The target is a DUF1540 domain-containing protein from Cellulomonas, possibly one domain of it; the DUF label marks a domain of unknown function. The binder is a nanobody, a single antibody domain that reaches its target mainly through three loops, CDR1 to CDR3. Every structure and every effect on binding described here is computed, not measured at the bench.

Target sequence: MSTLAELPPVASCSVDGCSYNDHHSCHAAAITVGGTGDAQCATFIPLSAKGGLDKVVSHVGACQRQDCQHNAHLECGADSIRVGAGHDLADCLTFAPR

Starting nanobody sequence: QVKLQESGGGLVQPGESLTLSCAVSVRIEIFHAMGWYRQAPGKQREMVASIFSNGATAYLDSVKGRFTVSRDNTKNTVKLQMNSLKPEDTAIYYCNAAKATLGNFSRYWGQGTQVTVSS

Modelled complex:
């Protein structure tokens, strides 16, 4: 059974408007990458409330983008990912099409 | 029904400025993110500038320092100040607003306004 430490971390997230963002770190327990156009962080949410776990650096828990070369079994095989503005607000900037 | 209407597009010369405005039919305080996207012919639509309810902004790298997004809650408008315009900024510009729901967004789009930068 894999642990969260074995999943790729979100090395940085530049989406300062996200409730889980603090100093370019994601504090959600894990994120899902999805989207039909750009690969996007589907966990992104810009509420006025702050969220997440104080001492957690998030990991990619699932990835729906089977067209990404890093995707294996709907999980991410990259060493880490970055999230930020791309063609949309909260893109997976590590996405690499097959 | 939420309606967004862009204005302020036009034809300008390189180096000139334009201000785009987006009039919104409801109070804009209900949206958690608002901003501007653009699409040039044959290209994918891309985020240009966004402003979040907490006041944070995000910009496309190629427009940082030249474009400024702002909102006016009293007038229910979102504006994009575009300075030092370049031919590569030529596109249809769309206003966008997003309202967060439990675990997702609803997104609303205007019909677009053309910005053309030519010599």
């Amino acid at each position: 059974m894999s642990t969260l430490a074995e999943l790729p971390p979100v090395a940085s997230c530049s989406v300062d408007g996200c409730s889980y963002n603090d100093h370019h770190s994601c504090h959600a327990a894990a994120i899902t990458v999805g989207g039909t156009g750009d690969a996007q962080c589907a966990t992104f949410i810009p509420l006025s409330a702050k969220g997440g776990l104080d001492k957690v650096v998030s990991h990619v828990g699932a990835c729906q983008r089977q067209d990404c070369q890093h995707n294996a079994h709907l999980e991410c095989g990259a060493d880490s990912i970055r999230v930020g503005a791309g063609h949309d607000l909260a893109d997976c900037l590590t996405f690499a099409p097959r | 029904q939420v309606k967004l209407q862009e204005s302020g597009g036009g034809l300008v010369q390189p180096g000139e400025s334009l201000t785009l405005s987006c009039a919104v039919s409801v109070r804009i305080e209900i949206f958690h993110a608002m901003g501007w996207y653009r699409q040039a012919p044959g290209k994918q639509r891309e985020m240009v500038a966004s402003i979040f309810s907490n006041g944070a902004t995000a910009y496309l790298d190629s427009v940082k320092g030249r474009f400024t997004v702002s909102r006016d809650n009293t007038k229910n408008t979102v504006k994009l100040q575009m300075n030092s315009l370049k031919p590569e900024d030529t596109a249809i510009y769309y206003c966008n607003a997003a309202k967060a729901t439990l675990g997702n967004f609803s997104r609303y789009w205007g019909q677009g306004t053309q910005v053309t930068v030519s010599s």

Numbering runs sequentially along each chain shown. The site is made of target loops. Its oily part is V15, F44, I45, P46, L47 and L89, and around it lie the acids D16, D38 and D88, with H87. In the starting model, binder H32 (CDR1) rests on P46 and L47, F52 (CDR2) on G17, F44, P46 and L89, and A56 (CDR2) on D16. From CDR3, A100 touches I45, F105 covers F44 and P46, and R107 forms a salt bridge with D88. The framework adds Y37 and Q44, hydrogen-bonded to D88 and D38, E46 against H87, and M47, which pairs with H87 backbone to backbone.

The first candidate joins A33S + F105W. A33, in CDR1, only grazes L89, while F105 lies on F44 and P46. Against the parent sequence, this candidate is predicted to lose on affinity, and by a wide margin, so the parent stays. The model finds no settled placement for it, leaving no new contacts to read. The bulkier tryptophan may fit poorly, but the pair cannot be separated.

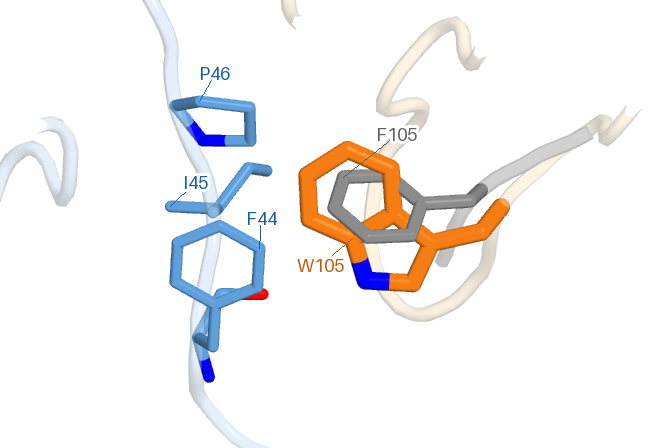
Close-up of F105W laid onto the earlier design's pose, with the old side chain gray, the new one orange and target residues F44, I45 and P46 blue. Here and below, any dashes link polar atoms that lie close in one sampled model; the description keeps to bonds found in a majority of the models.

Next comes A33I + F105L, at the same two positions. The model expects this candidate to bind more strongly than the parent sequence, and it becomes the new parent. I33 now reaches F44, P46 and L89, while L105 keeps P46 but gives up F44. A larger greasy side chain at 33 plausibly suits this oily patch, though the pair was scored together.

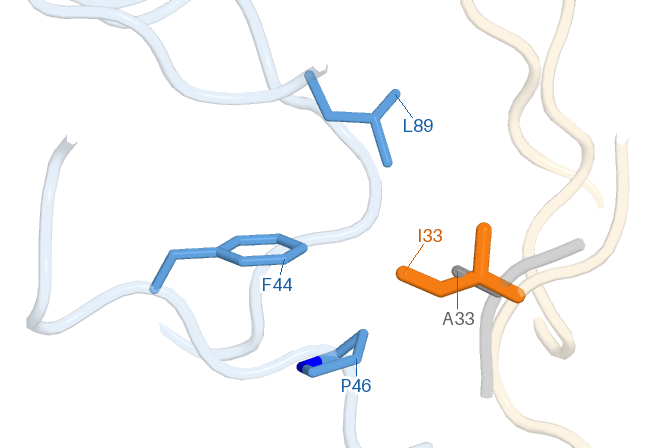
Close-up of A33I, with target residues F44, P46 and L89.

The third candidate is Y59S + A98Q + A100M. Y59 (CDR2) grazes A85, A98 (CDR3) has no steady contact, and A100 now sits on P46. Its binding is judged better in the prediction, and it is carried forward. M100 spans I45, P46 and L47, Q98 brushes L89, and S59 still only grazes A85. The long, nonpolar methionine probably helps by covering more of the oily surface, but its share is not isolated.

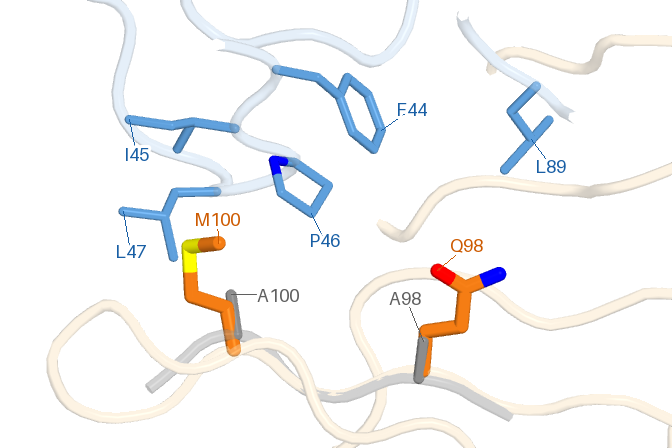
Close-up of A100M and A98Q, with target residues F44, I45, P46, L47 and L89.

Now take I33R + S50E + A56R. I33 lies on F44, P46 and L89; S50 (CDR2) grazes L89; A56 rests on D16. If these replacements were made, binding would probably be badly compromised, so the parent sequence is kept. The predicted complex loses its definite arrangement. Placing charge at 33 and 50, beside nonpolar residues, is a likely part of the problem.

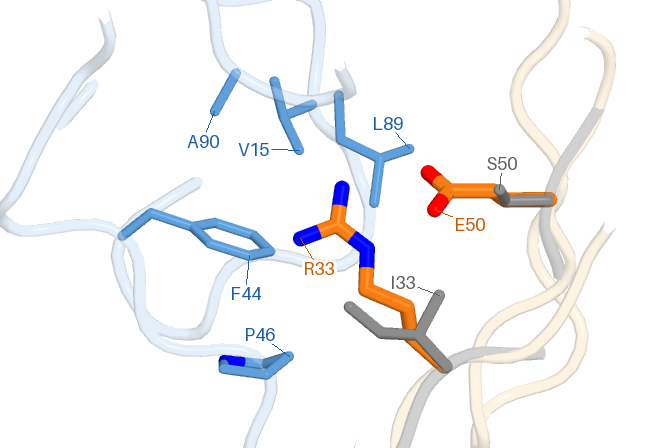
Close-up of I33R and S50E laid onto the earlier design's pose, with target residues V15, F44, P46, L89 and A90.

The following candidate changes three neighbors in CDR2: F52N + S53D + N54Q. F52 covers V15, G17, F44 and P46, S53 skims S48, and N54 skims D16 and G17. According to the structural model, this sharply decreases binding to the target, and the parent stands. No dependable pose remains. Replacing a large aromatic with a small polar side chain likely removes much of the greasy contact, though all three changes came at once.

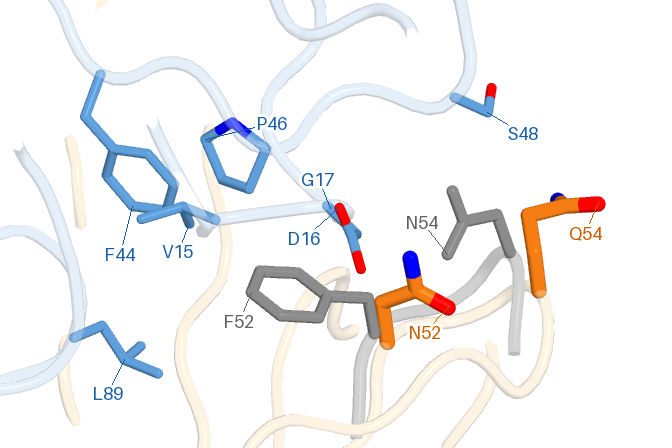
Close-up of F52N and N54Q laid onto the earlier design's pose, with target residues V15, D16, G17, F44, P46, S48 and L89.

H32M + R107K pairs a CDR1 change with a conservative one in CDR3. H32 touches P46 and L47; R107 holds its salt bridge with D88. The predicted effect on binding is unfavorable, and the parent sequence stays in place. K107 keeps the salt bridge, as its positive charge allows, while M32 retains P46 but loses L47. That lost contact may contribute, but neither replacement can be blamed alone.

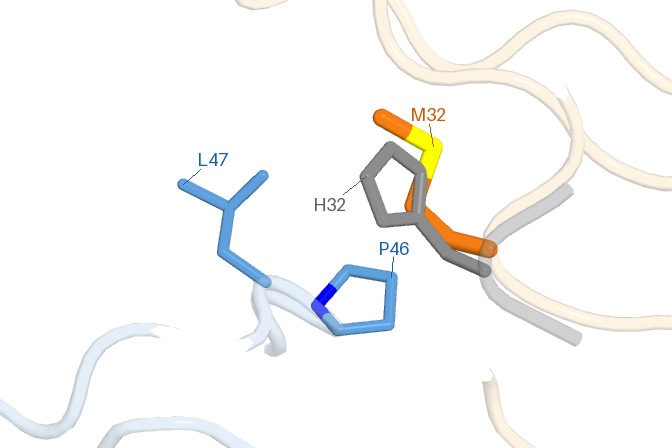
Close-up of H32M, with target residues P46 and L47.

Then M100A + L105F, which restores the starting residues at both CDR3 positions. M100 spans I45, P46 and L47, and L105 only skims F44 and P46. This candidate is predicted to bind more weakly than the parent sequence, which is retained. F105 settles firmly on F44 and P46, but A100 keeps only P46. The short alanine covers less oily surface, and the phenylalanine apparently does not make up for it.

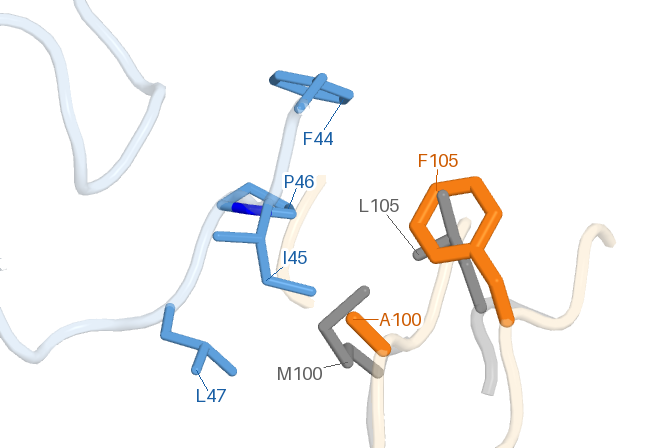
Close-up of M100A and L105F, with target residues F44, I45, P46 and L47.

H32N + S53I touches CDR1 and CDR2. H32 lies on P46 and L47, and S53 skims S48. Against the parent sequence, this candidate wins on predicted affinity and becomes the new parent. N32 hydrogen-bonds to the backbone of P46, I53 covers L47 and S48, and N54 gains a hydrogen bond to the backbone of D16. A small polar group at 32 and a greasy one at 53 seem to suit their surroundings, with the credit shared.

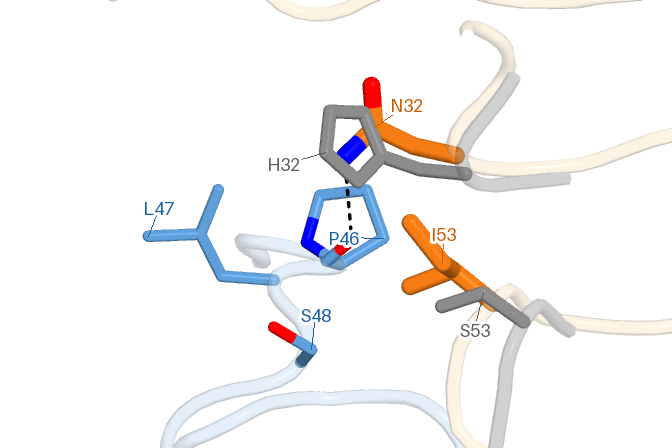
Close-up of H32N and S53I, with target residues P46, L47 and S48.

With N32W + N54Q, both replaced asparagines hydrogen-bond to target backbone, N32 at P46 and N54 at D16. The model's verdict on binding is unfavorable, and strongly so; the parent remains. W32 spreads over P46 and L47 without the hydrogen bond, and Q54 bonds to the backbone of G17 instead of D16. I53 and M100 also lose L47. The larger side chains perhaps disturb a close fit.

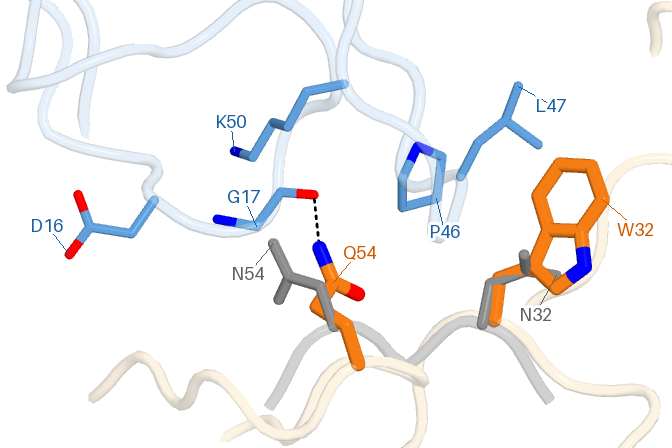
Close-up of N32W and N54Q, with target residues D16, G17, P46, L47 and K50.

N32H + F52K brings histidine back at 32 and puts lysine at 52. N32 bonds to the backbone of P46, and F52 covers V15, G17, F44 and L89. Binding of this candidate is judged far worse in the prediction, so nothing is carried forward. The interface is no longer placed with confidence. A charged lysine in place of an aromatic ring is a plausible cause, though not a separated one.

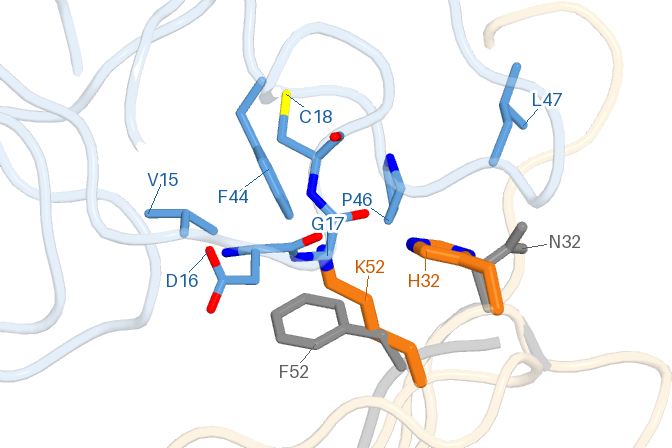
Close-up of F52K and N32H laid onto the earlier design's pose, with target residues V15, D16, G17, C18, F44, P46 and L47.

N32M + I53Y exchanges the P46 backbone bond of N32, and the L47 and S48 contacts of I53, for larger side chains. If made, these replacements would probably compromise binding severely, and the parent sequence stays. M32 covers P46 and L47, and Y53 keeps both its contacts while adding a hydrogen bond to the backbone of L47. Yet the polar links from 32 to P46 and from N54 to D16 vanish, which may outweigh the gains.

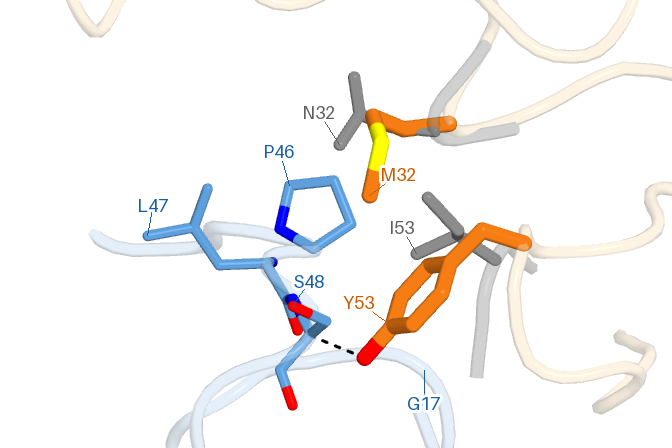
Close-up of I53Y and N32M, with target residues G17, P46, L47 and S48.

I33L + A56S looks gentle on paper. I33 lies on F44, P46 and L89; A56 rests on D16. This candidate is nonetheless predicted to bind far more weakly than the parent sequence, which is kept. L33 holds the same three contacts, while S56 merely grazes D16 and G17. The N54 bond to D16 and the I53 contact with L47 are lost. These changes hardly account for so large a drop.

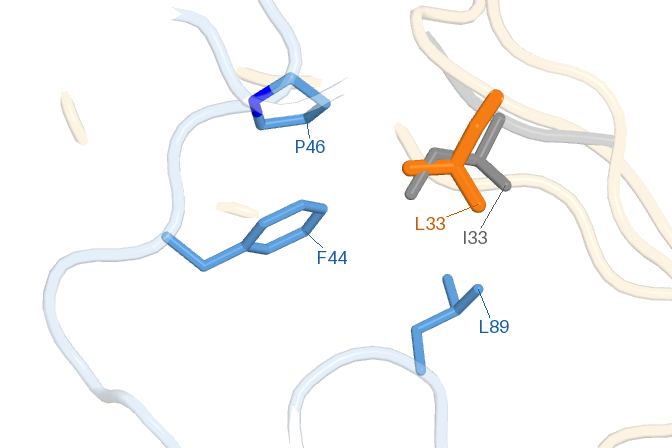
Close-up of I33L, with target residues F44, P46 and L89.

I53D + K99E + L105F spans CDR2 and CDR3. I53 covers L47 and S48, K99 has no steady target contact, and L105 sits on P46. According to the structural model, binding falls steeply, and the parent holds. D53 only skims P46 and S48, E99 still touches nothing steadily, and F105 stays on P46. The N54 bond to D16 also goes. Charge beside L47 is a reasonable suspect, but not an isolated one.

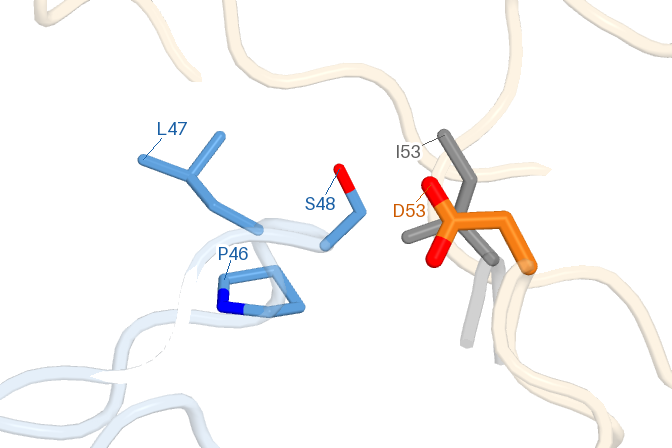
Close-up of I53D, with target residues P46, L47 and S48.

I53S + Q98L returns serine to 53 and removes a polar group at 98, where Q98 skims L89. Against the parent sequence, it loses heavily on predicted affinity and is not adopted. S53 merely skims S48, L98 has no steady contact, and N54 again loses its bond to D16. The small, polar serine cannot cover L47 as isoleucine does, which probably matters.

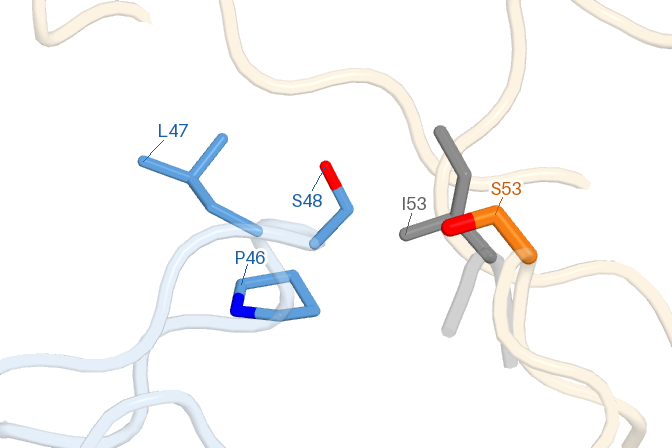
Close-up of I53S, with target residues P46, L47 and S48.

N32S + I33H alters two adjacent CDR1 residues, the first bonded to the backbone of P46, the second lying on F44, P46 and L89. The prediction lists the effect on binding as strongly unfavorable, and the parent sequence is unchanged. S32 touches P46 without the hydrogen bond, and H33 keeps F44 and L89 but not P46. L105 leaves P46 too. The more polar histidine likely suits the oily patch less well.

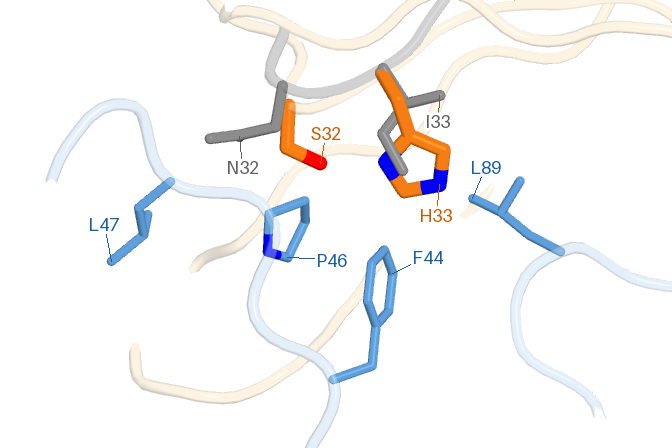
Close-up of I33H and N32S, with target residues F44, P46, L47 and L89.

The last candidate is F52D + N54I. F52 covers V15, G17, F44 and L89, and N54 bonds to the backbone of D16. Its binding is predicted to be far weaker than the parent's, so it is set aside. No reliable pose survives. An acid replaces the aromatic ring, and the isoleucine side chain cannot make the hydrogen bond; either could contribute.

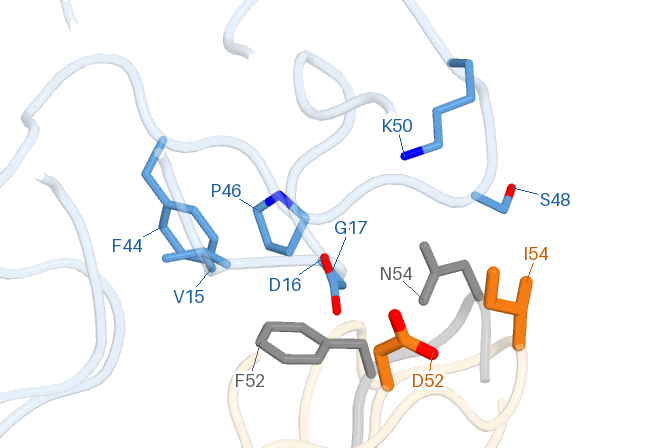
Close-up of F52D and N54I laid onto the earlier design's pose, with target residues V15, D16, G17, F44, P46, S48 and K50.

The best design overall is therefore the parent formed by H32N + S53I, which also carries A33I, F105L, Y59S, A98Q and A100M. It is predicted to bind far more strongly than the starting nanobody.

Final nanobody sequence: QVKLQESGGGLVQPGESLTLSCAVSVRIEIFNIMGWYRQAPGKQREMVASIFINGATASLDSVKGRFTVSRDNTKNTVKLQMNSLKPEDTAIYYCNAQKMTLGNLSRYWGQGTQVTVSS

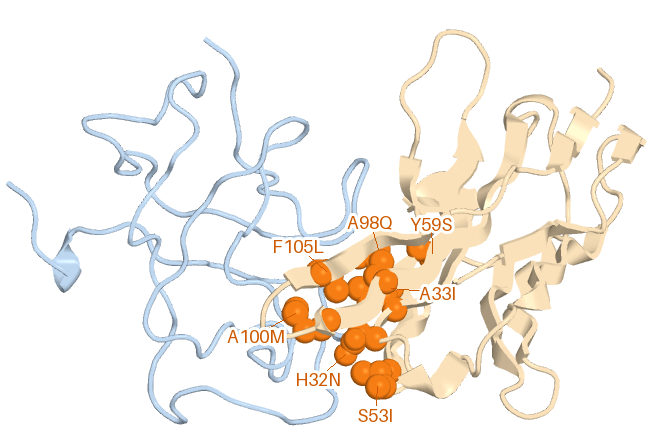
The whole final complex, target pale blue and binder pale orange, with side chains that differ from the start as orange spheres.

What does this target want from a binder? The predictions favor greasy side chains over its oily loops: isoleucine at 33 for F44, P46 and L89; an aromatic at 52 for V15, G17, F44 and L89; isoleucine at 53 for L47 and S48; and methionine at 100 for I45 and L47. Leucine at 105, against P46, belongs to the best design, but phenylalanine there was never tested alone against it.

Between these sit small polar groups. Asparagine at 32 and at 54 hydrogen-bonds to the backbone of P46 and D16, and every tested substitute for either, in the final background, came with a large predicted loss. At the acidic edge, R107 pairs with D88, while Y37, Q44, E46 and M47 engage D38, D88, H87 and L89 and were never varied.

The predictions advise against charged or small polar side chains at 33, 52 and 53, and against shortening 100. Position 56 is best left as alanine on present evidence. Since every candidate combined replacements, these are leanings for each position, not isolated proofs, and the I33L + A56S result warns that keeping the contacts does not guarantee keeping the predicted affinity.